Substitutions in a minibinder against a DUF1367 family protein

Target, a DUF1367 family protein from Methylobacteriaceae: MGARAMSDLSARCFIKRGTSLWAADMHADDFLRGIKDGSEVLVTIRRPRSVQHHRKLFALFAVVLEQTDRWADSTMLLEDLKLATGLFETRVSALTGMPYPVPASISFAAMSQDRFAAWYEKAIRVLSEHLGTDVETLSREVSAADAASTRRAA

Starting binder, 64 residues: MLTKEERKEAEELVDELKEMLIAEGKIEPDDEVFEFPFKKRGILKVFVPIITPDDVYYYLLSKN

Co-folded model of the target and the binder:
């Protein structure tokens, strides 16, 4: 087991209210209960990755992988989807001189809610057309997959 | 759509993957592992996206 920074994996979530931080869930609350009242603590603050954006994306991939053999795995699906939805950069081959698209390296977790929502609407439209269904049907299937999914610690 | 037995089988597949990835140092016990089990043409499959601090990994497991 390699040593990794304990930051995000050991982190607890808090909600900022004015200049105060409030426990966001029972895990954060339990963590604070283990600290003696009046104690001084050093705190490192980072914005959490948006798990909700990832859950939607994961559920979409699960539905697509179930319904078609077009992509062998989700890595291929994601790359193709990025190209189809405009999330790419154009690179020029040094050997051929020809331009070619490269899927963008982006963090969906860091994407704003508005930007993610806009992209997701485009993504689901592209995929529904490919699958021969409509957006409303695909959206409902994705919501069902998300609700049926499980999340367990490693 | 999946039976209780099929869901248990899916969890066993994912547990084996987790053990392997932890042994390889690719994930930690606290990393979030998502499980989307489904059947395709009678074959049990599990789509397993994993979020780590550094990356997001995707696995597609099959049992038959």
């Amino acid at each position: 087991m390699g040593a990794r920074a304990m930051s995000d994996l050991s982190a607890r979530c808090f909600i900022k209210r004015g200049t105060s931080l409030w426990a966001a869930d029972m895990h954060a609350d339990d963590f604070l209960r283990g600290i003696k009242d009046g104690s001084e603590v050093l705190v490192t603050i980072r914005r959490p990755r948006s798990v909700q954006h990832h859950r939607k994306l994961f559920a979409l991939f699960a539905v697509v992988l179930e319904q078609t053999d077009r992509w062998a795995d989700s890595t291929m699906l994601l790359e193709d989807l990025k190209l189809a939805t405009g999330l790419f950069e154009t690179r020029v081959s040094a050997l051929t001189g020809m331009p070619y698209p490269v899927p963008a390296s982006i963090s969906f977790a860091a994407m704003s809610q508005d930007r993610f929502a806009a992209w997701y609407e485009k993504a689901i439209r592209v995929l529904s057309e490919h699958l021969g269904t409509d957006v409303e049907t695909l959206s409902r299937e994705v919501s069902a997959a998300d609700a049926a999914s499980t999340r367990r610690a490693a | 759509m999946l039976t209780k037995e099929e869901r248990k089988e899916a969890e066993e597949l994912v547990d084996e993957l987790k053990e392997m990835l932890i042994a390889e140092g690719k994930i930690e016990p606290d990393d979030e592992v998502f499980e989307f089990p489904f059947k395709k043409r009678g074959i049990l499959k599990v789509f397993v996206p994993i979020i780590t601090p550094d990356d997001v990994y995707y696995y597609l497991l099959s049992k038959n």

The site comprised a helical face of the target, including Phe58, Ala62 and Leu65, bordered by Arg49 and Arg55 and by the acidic Glu66 and Asp69. The binder's sheet covered this face, while its first strand paired with the target's C-terminal segment, Thr150 to Ala154. All structures and effects described here were computed, and none was measured. Each round made substitutions in the best binder so far, called the parent, which stayed in place unless a variant surpassed it.

Round 1. Lys26→Leu with Pro49→Met was predicted to improve binding greatly. Loop position 26 only grazed target Arg4 with either side chain. In the second strand, Pro49 had contacted target Phe58, whereas Met49 also reached His54 and Arg55. A longer nonpolar side chain, better suited to a strand than proline, was the likelier source of the gain. This variant became the parent.

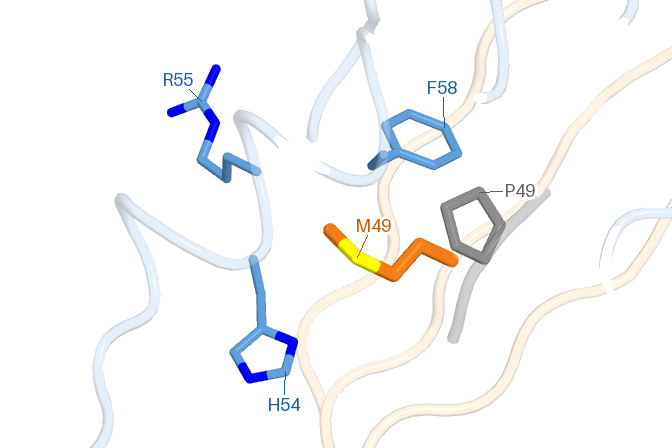
Pro49→Met beside target His54, Arg55 and Phe58, with the old side chain gray, the new one orange and target residues blue. Only one of the repeated predictions is pictured each time, with dashes for its possible hydrogen bonds; the text goes by what most predictions agree on, which may be fewer bonds.

Round 2. Computed binding went down sharply with Glu35→Arg, Phe36→Pro and Ile51→Leu, and no reliable complex emerged. In the parent, Glu35 had formed a salt bridge with target Arg152, Phe36 had covered target Phe58 and Ala62, and Ile51 had touched target Val51. Arginine reversed a complementary charge, and proline removed an aromatic ring and probably distorted the first strand.

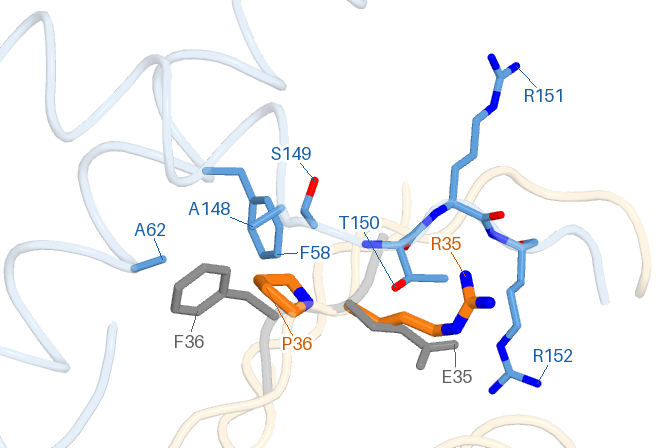
Phe36→Pro and Glu35→Arg overlaid on the parent's pose, near target Phe58, Ala62 and Arg152.

Round 3. Val14→Asp and Val33→Gln were predicted to be strongly deleterious, leaving the binder's position uncertain. Helical Val14 had scarcely met the target, while Val33 had paired its backbone with target Arg152. Glutamine could in principle keep that bond, so the polar replacements may instead have weakened the binder's own core.

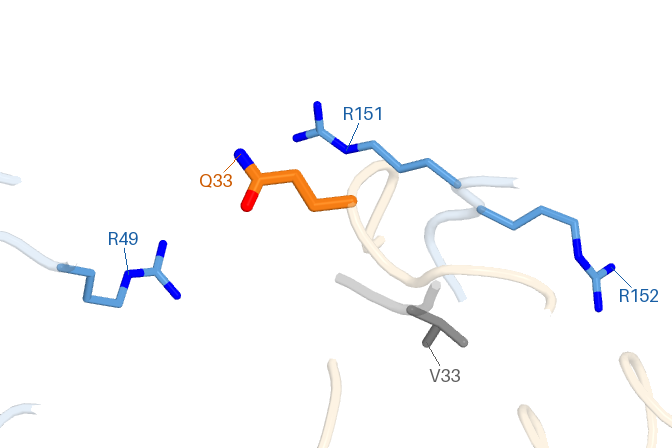
Val33→Gln overlaid on the parent's pose, near target Arg151 and Arg152.

Round 4. Glu35→Gln plus Val48→Met was predicted to impair binding. The pose shifted: uncharged Gln35 lacked the salt bridge to target Arg152, and its backbone paired with target Ser149 instead of Thr150. Position 48, in the second strand, gave up only a marginal contact with target Phe58. The altered strand pairing offered a plausible explanation.

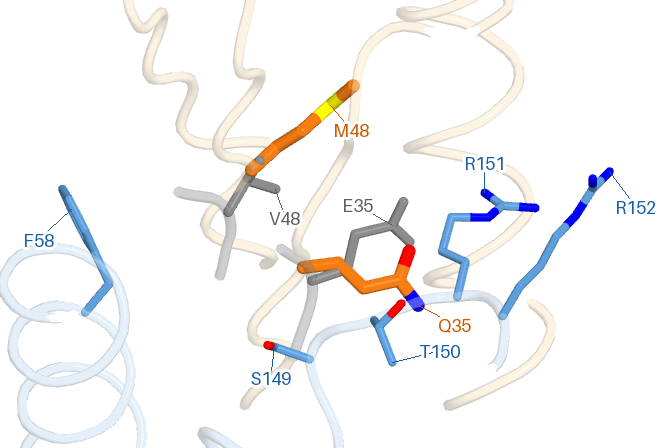
Glu35→Gln and Val48→Met with target Phe58 and Ser149 to Arg152.

Round 5. Computed binding went up with Phe34→Ser, Glu35→Asp and Phe36→Tyr, all in the first strand. Ser34 still touched target Phe58 but not Arg55 or Arg151, and binder Glu32 gained a salt bridge to Arg55, perhaps because room had opened. Asp35 kept the bonds to target Thr150 and Arg152. Tyr36 preserved the aromatic packing and added a hydrogen bond to target Glu66, which suited the polar rim of this face. The three were carried forward, their separate contributions unresolved.

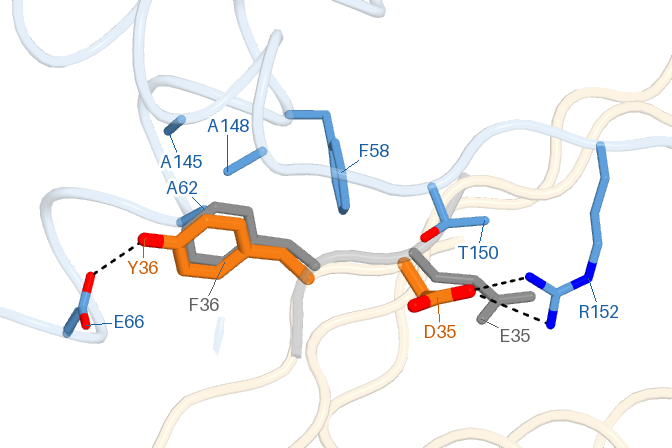
Phe36→Tyr and Glu35→Asp with target Phe58, Ala62, Glu66, Thr150 and Arg152.

Round 6. The pair Lys18→Ala and Leu26→Phe was predicted to be beneficial. Helical Lys18 had placed a positive charge near target Arg152, and alanine probably relieved that repulsion. Binder Asp15 regained a salt bridge to Arg152 as Asp35 lost its own. Phe26 made no persistent target contact, so any contribution was presumably indirect. This variant replaced the parent.

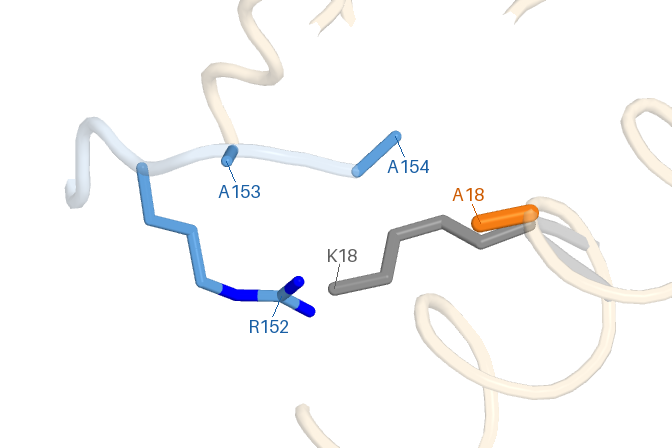
Lys18→Ala beside target Arg152, Ala153 and Ala154.

Round 7. Pro29→Glu, Asp31→Asn and Asp55→Asn were predicted to impair binding severely, and the complex could not be modelled reliably. Loop residues Pro29 and Asp31 had hydrogen-bonded to target Ala154 through their backbones, while Asp55 in the third strand had only grazed target Arg49. The side chains may have shaped the loop, but the contacts did not establish a cause.

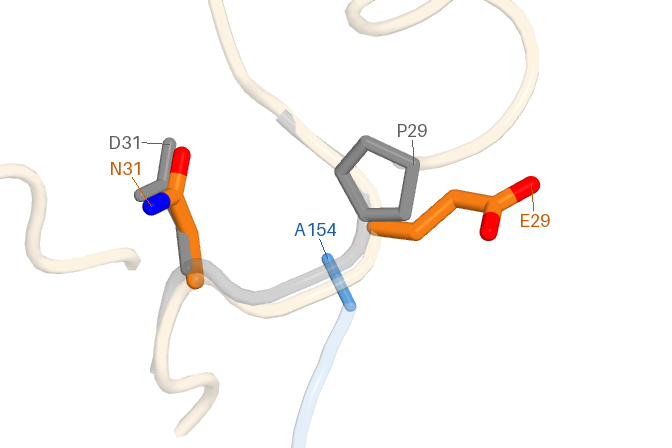
Asp31→Asn and Pro29→Glu overlaid on the parent's pose, near target Ala154.

Round 8. With Val33→Glu, Lys40→Arg and Arg41→Tyr, computed binding fell steeply and no dependable pose remained. Lys40, in the first strand, and the adjoining Arg41 had both formed salt bridges with target Asp69. Tyrosine removed one of those charges. As in round 3, Val33 also became polar, so either end of the strand could have been responsible.

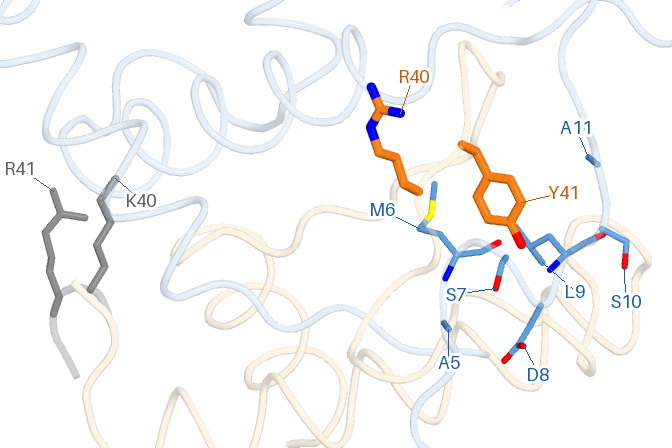
Lys40→Arg and Arg41→Tyr overlaid on the parent's pose, with target Ala5 to Ala11.

Round 9. Glu32→Leu with Asp55→Asn was predicted to be highly deleterious. Glu32, in the first strand, had bridged target Arg55 and Arg151, whereas leucine merely rested on Thr150. The pose moved, and backbone bonds to target Arg152 and Ala154 were lost. Asn55 had no lasting contact. Losing an acid between arginines was a plausible cause, although Asn55 had also appeared in round 7.

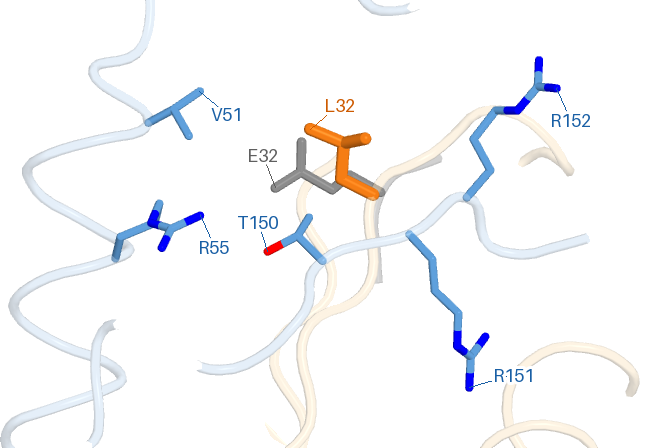
Glu32→Leu with target Arg55, Thr150, Arg151 and Arg152.

Round 10. Thr52→Pro and Pro53→Lys lowered computed binding greatly, with no trustworthy pose. Both lay where the second strand entered a loop, and the backbone of Pro53 had hydrogen-bonded to target Arg49. Moving the proline may have reshaped the turn, while lysine brought positive charge toward a basic patch.

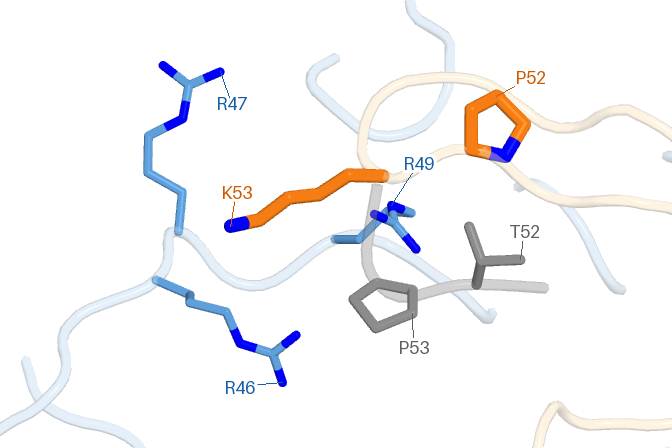
Pro53→Lys and Thr52→Pro overlaid on the parent's pose, near target Arg46, Arg47 and Arg49.

Round 11. Ser34→Val combined with Phe47→Ala was predicted to impair binding. From the second strand, Phe47 had spanned target Phe58, Phe61, Ala62, Leu65 and Ser74, but alanine reached only Phe58. Val34 added contact with target Arg151, which apparently did not compensate for the vacated hydrophobic surface.

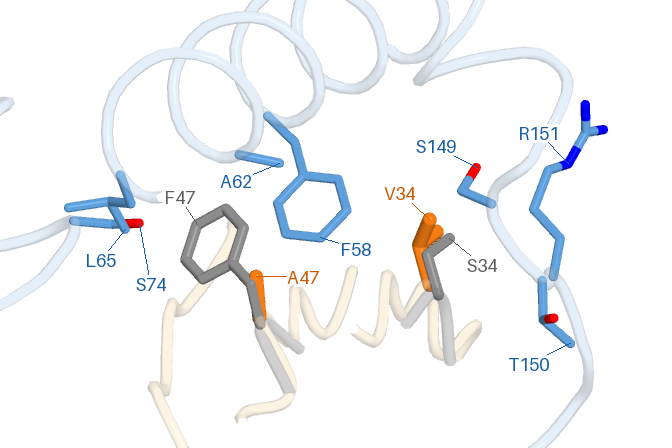
Phe47→Ala and Ser34→Val with target Phe58, Ala62, Leu65, Ser74 and Arg151.

Round 12. Computed binding went down with Glu11→Lys, Asp15→Pro and Tyr36→Met. Lys11 gained a hydrogen bond to target Thr150, but Pro15 abandoned the salt bridge to target Arg152 and probably strained the binder's helix. Met36 retained the nonpolar packing without the hydrogen bond to target Glu66. Either loss could have contributed.

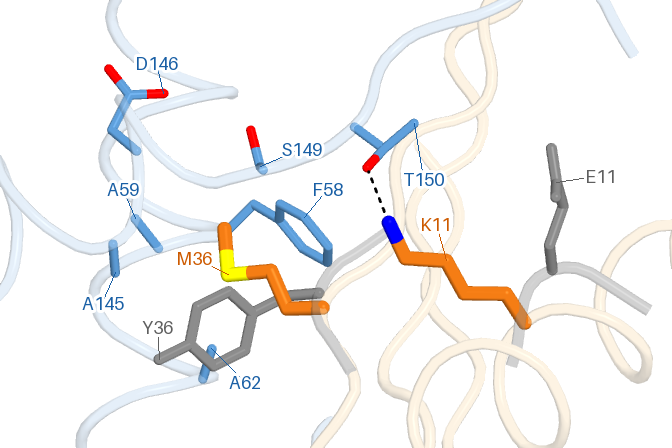
Tyr36→Met and Glu11→Lys with target Phe58, Ala62, Ala145 and Thr150.

Round 13. Glu32→Lys, Asp35→Glu and Asp54→Glu were predicted to be strongly deleterious. Lys32 lost the salt bridges to target Arg55 and Arg151, the pose shifted, and the backbone of Glu35 paired with target Ser149 instead of Thr150. Glu54 lost its loop's backbone bond from that position to target Arg49. Since Glu35 had paired with Thr150 in earlier parents, suspicion fell more on the other two substitutions.

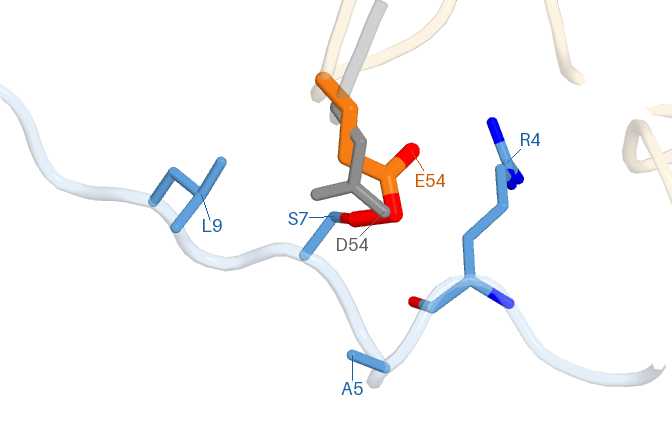
Asp54→Glu near target Arg4, Ala5, Ser7 and Leu9, with the parent overlaid on the new pose.

Round 14. Thr52→Asp and Pro53→Asp produced a large drop in computed binding. Neither aspartate engaged the target steadily, and the backbone bond to target Arg49 disappeared. Contacts along the target's C-terminal segment also rearranged. Because acids fared poorly here, as lysine had in round 10, turn geometry seemed more important than charge.

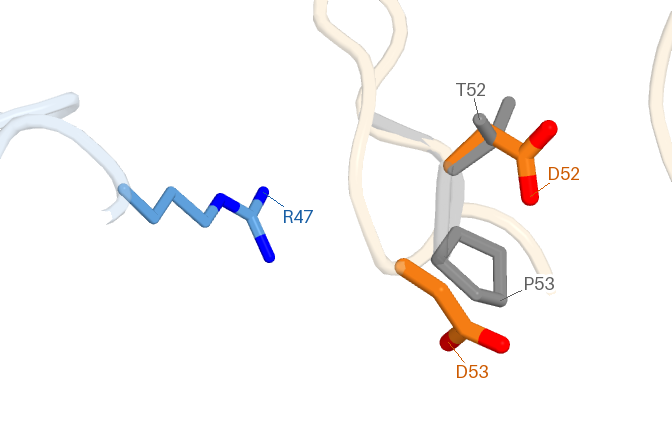
Pro53→Asp and Thr52→Asp near target Arg47, with the parent overlaid on the new pose.

Round 15. Pro29→Leu with Glu32→Arg was predicted to impair binding heavily, and the binder could not be placed with confidence. Arginine would be expected to repel target Arg55 and Arg151, the former partners of Glu32. Replacing Pro29 may also have loosened the loop that held target Ala154.

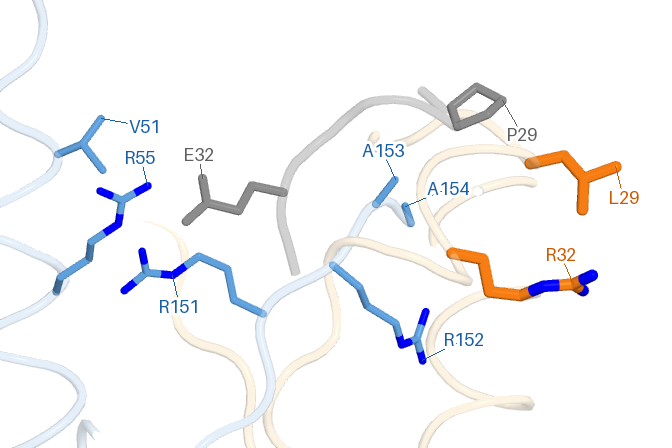
Glu32→Arg and Pro29→Leu overlaid on the parent's pose, near target Arg55, Arg151 and Ala154.

Round 16. Computed binding went down substantially after Lys40→Asn and Phe47→Ile. Asn40 still hydrogen-bonded to the backbone of target Leu65 and Thr68, and added Trp71, but could not form the salt bridge to Asp69. Ile47 no longer reached target Leu65. The more drastic Ala47 had accompanied a smaller decline in round 11, suggesting that the missing charge mattered.

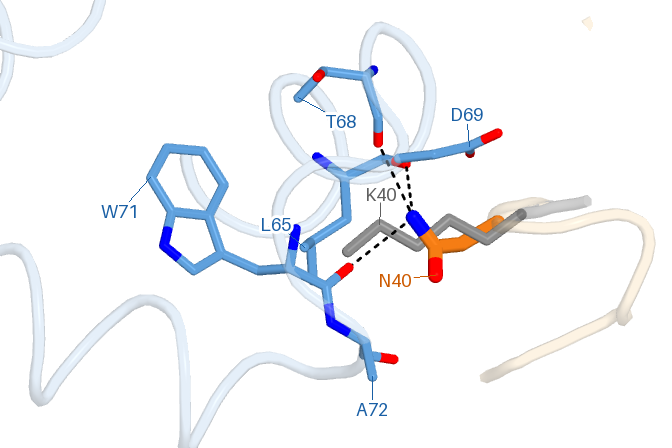
Lys40→Asn with target Leu65, Thr68, Asp69 and Trp71, with the parent overlaid on the new pose.

Round 17. Glu32→Lys together with Met49→Ser was predicted to be deleterious. Lys32 again gave up the salt bridges to target Arg55 and Arg151. Ser49, like the original proline, touched target Phe58 but not His54 or Arg55. The milder decline than in round 13 implied that Lys32 alone had not accounted for that larger loss.

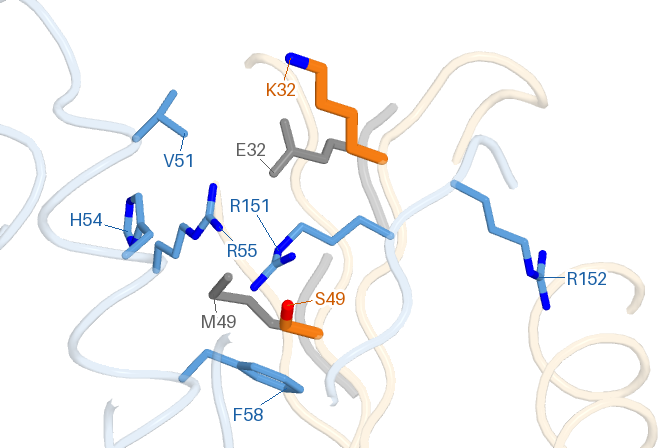
Glu32→Lys and Met49→Ser with target His54, Arg55, Phe58 and Arg151.

Round 18. Val48→Leu and Asp55→Gln were predicted to impair binding greatly and yielded no credible pose. Val48 and Asp55 had only brushed target Phe58 and Arg49, respectively, so the contacts did not explain the result. An effect on the binder's sheet was possible.

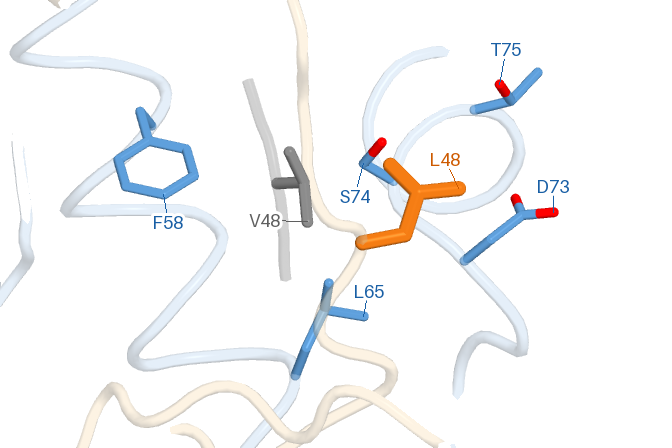
Val48→Leu overlaid on the parent's pose, near target Phe58, Leu65 and Ser74.

Round 19. With Glu11→Asp and Asp30→Ala, computed binding dropped sharply and the pose became unreliable. Helical Glu11 had lain at the edge of target Arg152, and loop residue Asp30 at the edge of target Ala153. Such faint contacts left the size of the loss unexplained.

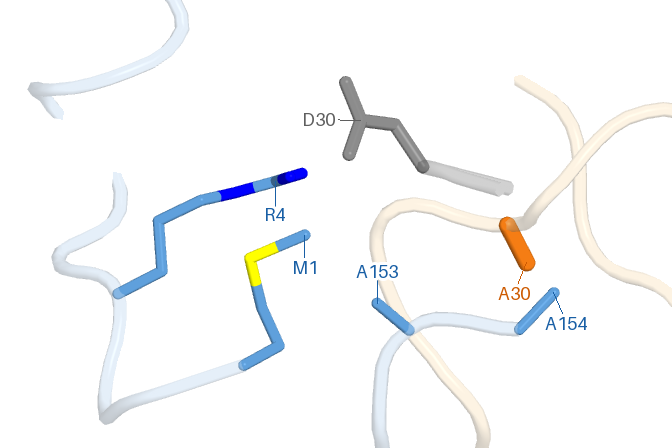
Asp30→Ala overlaid on the parent's pose, near target Arg4, Ala153 and Ala154.

The best design was the parent established in round 6, carrying Lys18→Ala, Lys26→Phe, Phe34→Ser, Glu35→Asp, Phe36→Tyr and Pro49→Met. It was predicted to bind far better than the starting binder, with a confidently modelled interface.

Final binder: MLTKEERKEAEELVDELAEMLIAEGFIEPDDEVSDYPFKKRGILKVFVMIITPDDVYYYLLSKN

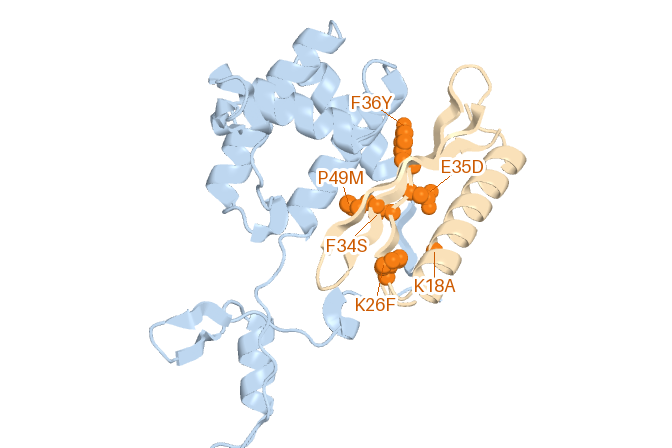
The final complex, with the target pale blue, the binder pale orange and side chains differing from the start as orange spheres.

Although every substitution was assessed in combination, the predictions favored a consistent pattern. The target's helical face, centered on Phe58, called for large hydrophobic side chains: binder Phe47, Met49 and Tyr36, the last also hydrogen-bonding to target Glu66. Acids at binder positions 15 and 32 matched target Arg152, Arg55 and Arg151, while binder Lys40 and Arg41 matched target Asp69. Backbone bonds from binder Pro29, Asp31, Val33 and Asp35 held the target's C-terminal segment, and those from Pro53 and Asp54 held target Arg49.

The predictions disfavored positive charge at binder positions 18 and 32, smaller side chains at 47 and 49, polar replacements for Val33, and new prolines in the helix or strands. They also favored leaving binder Pro29, Val48, Thr52, Pro53 and Asp55 intact, even where direct contact with the target was slight.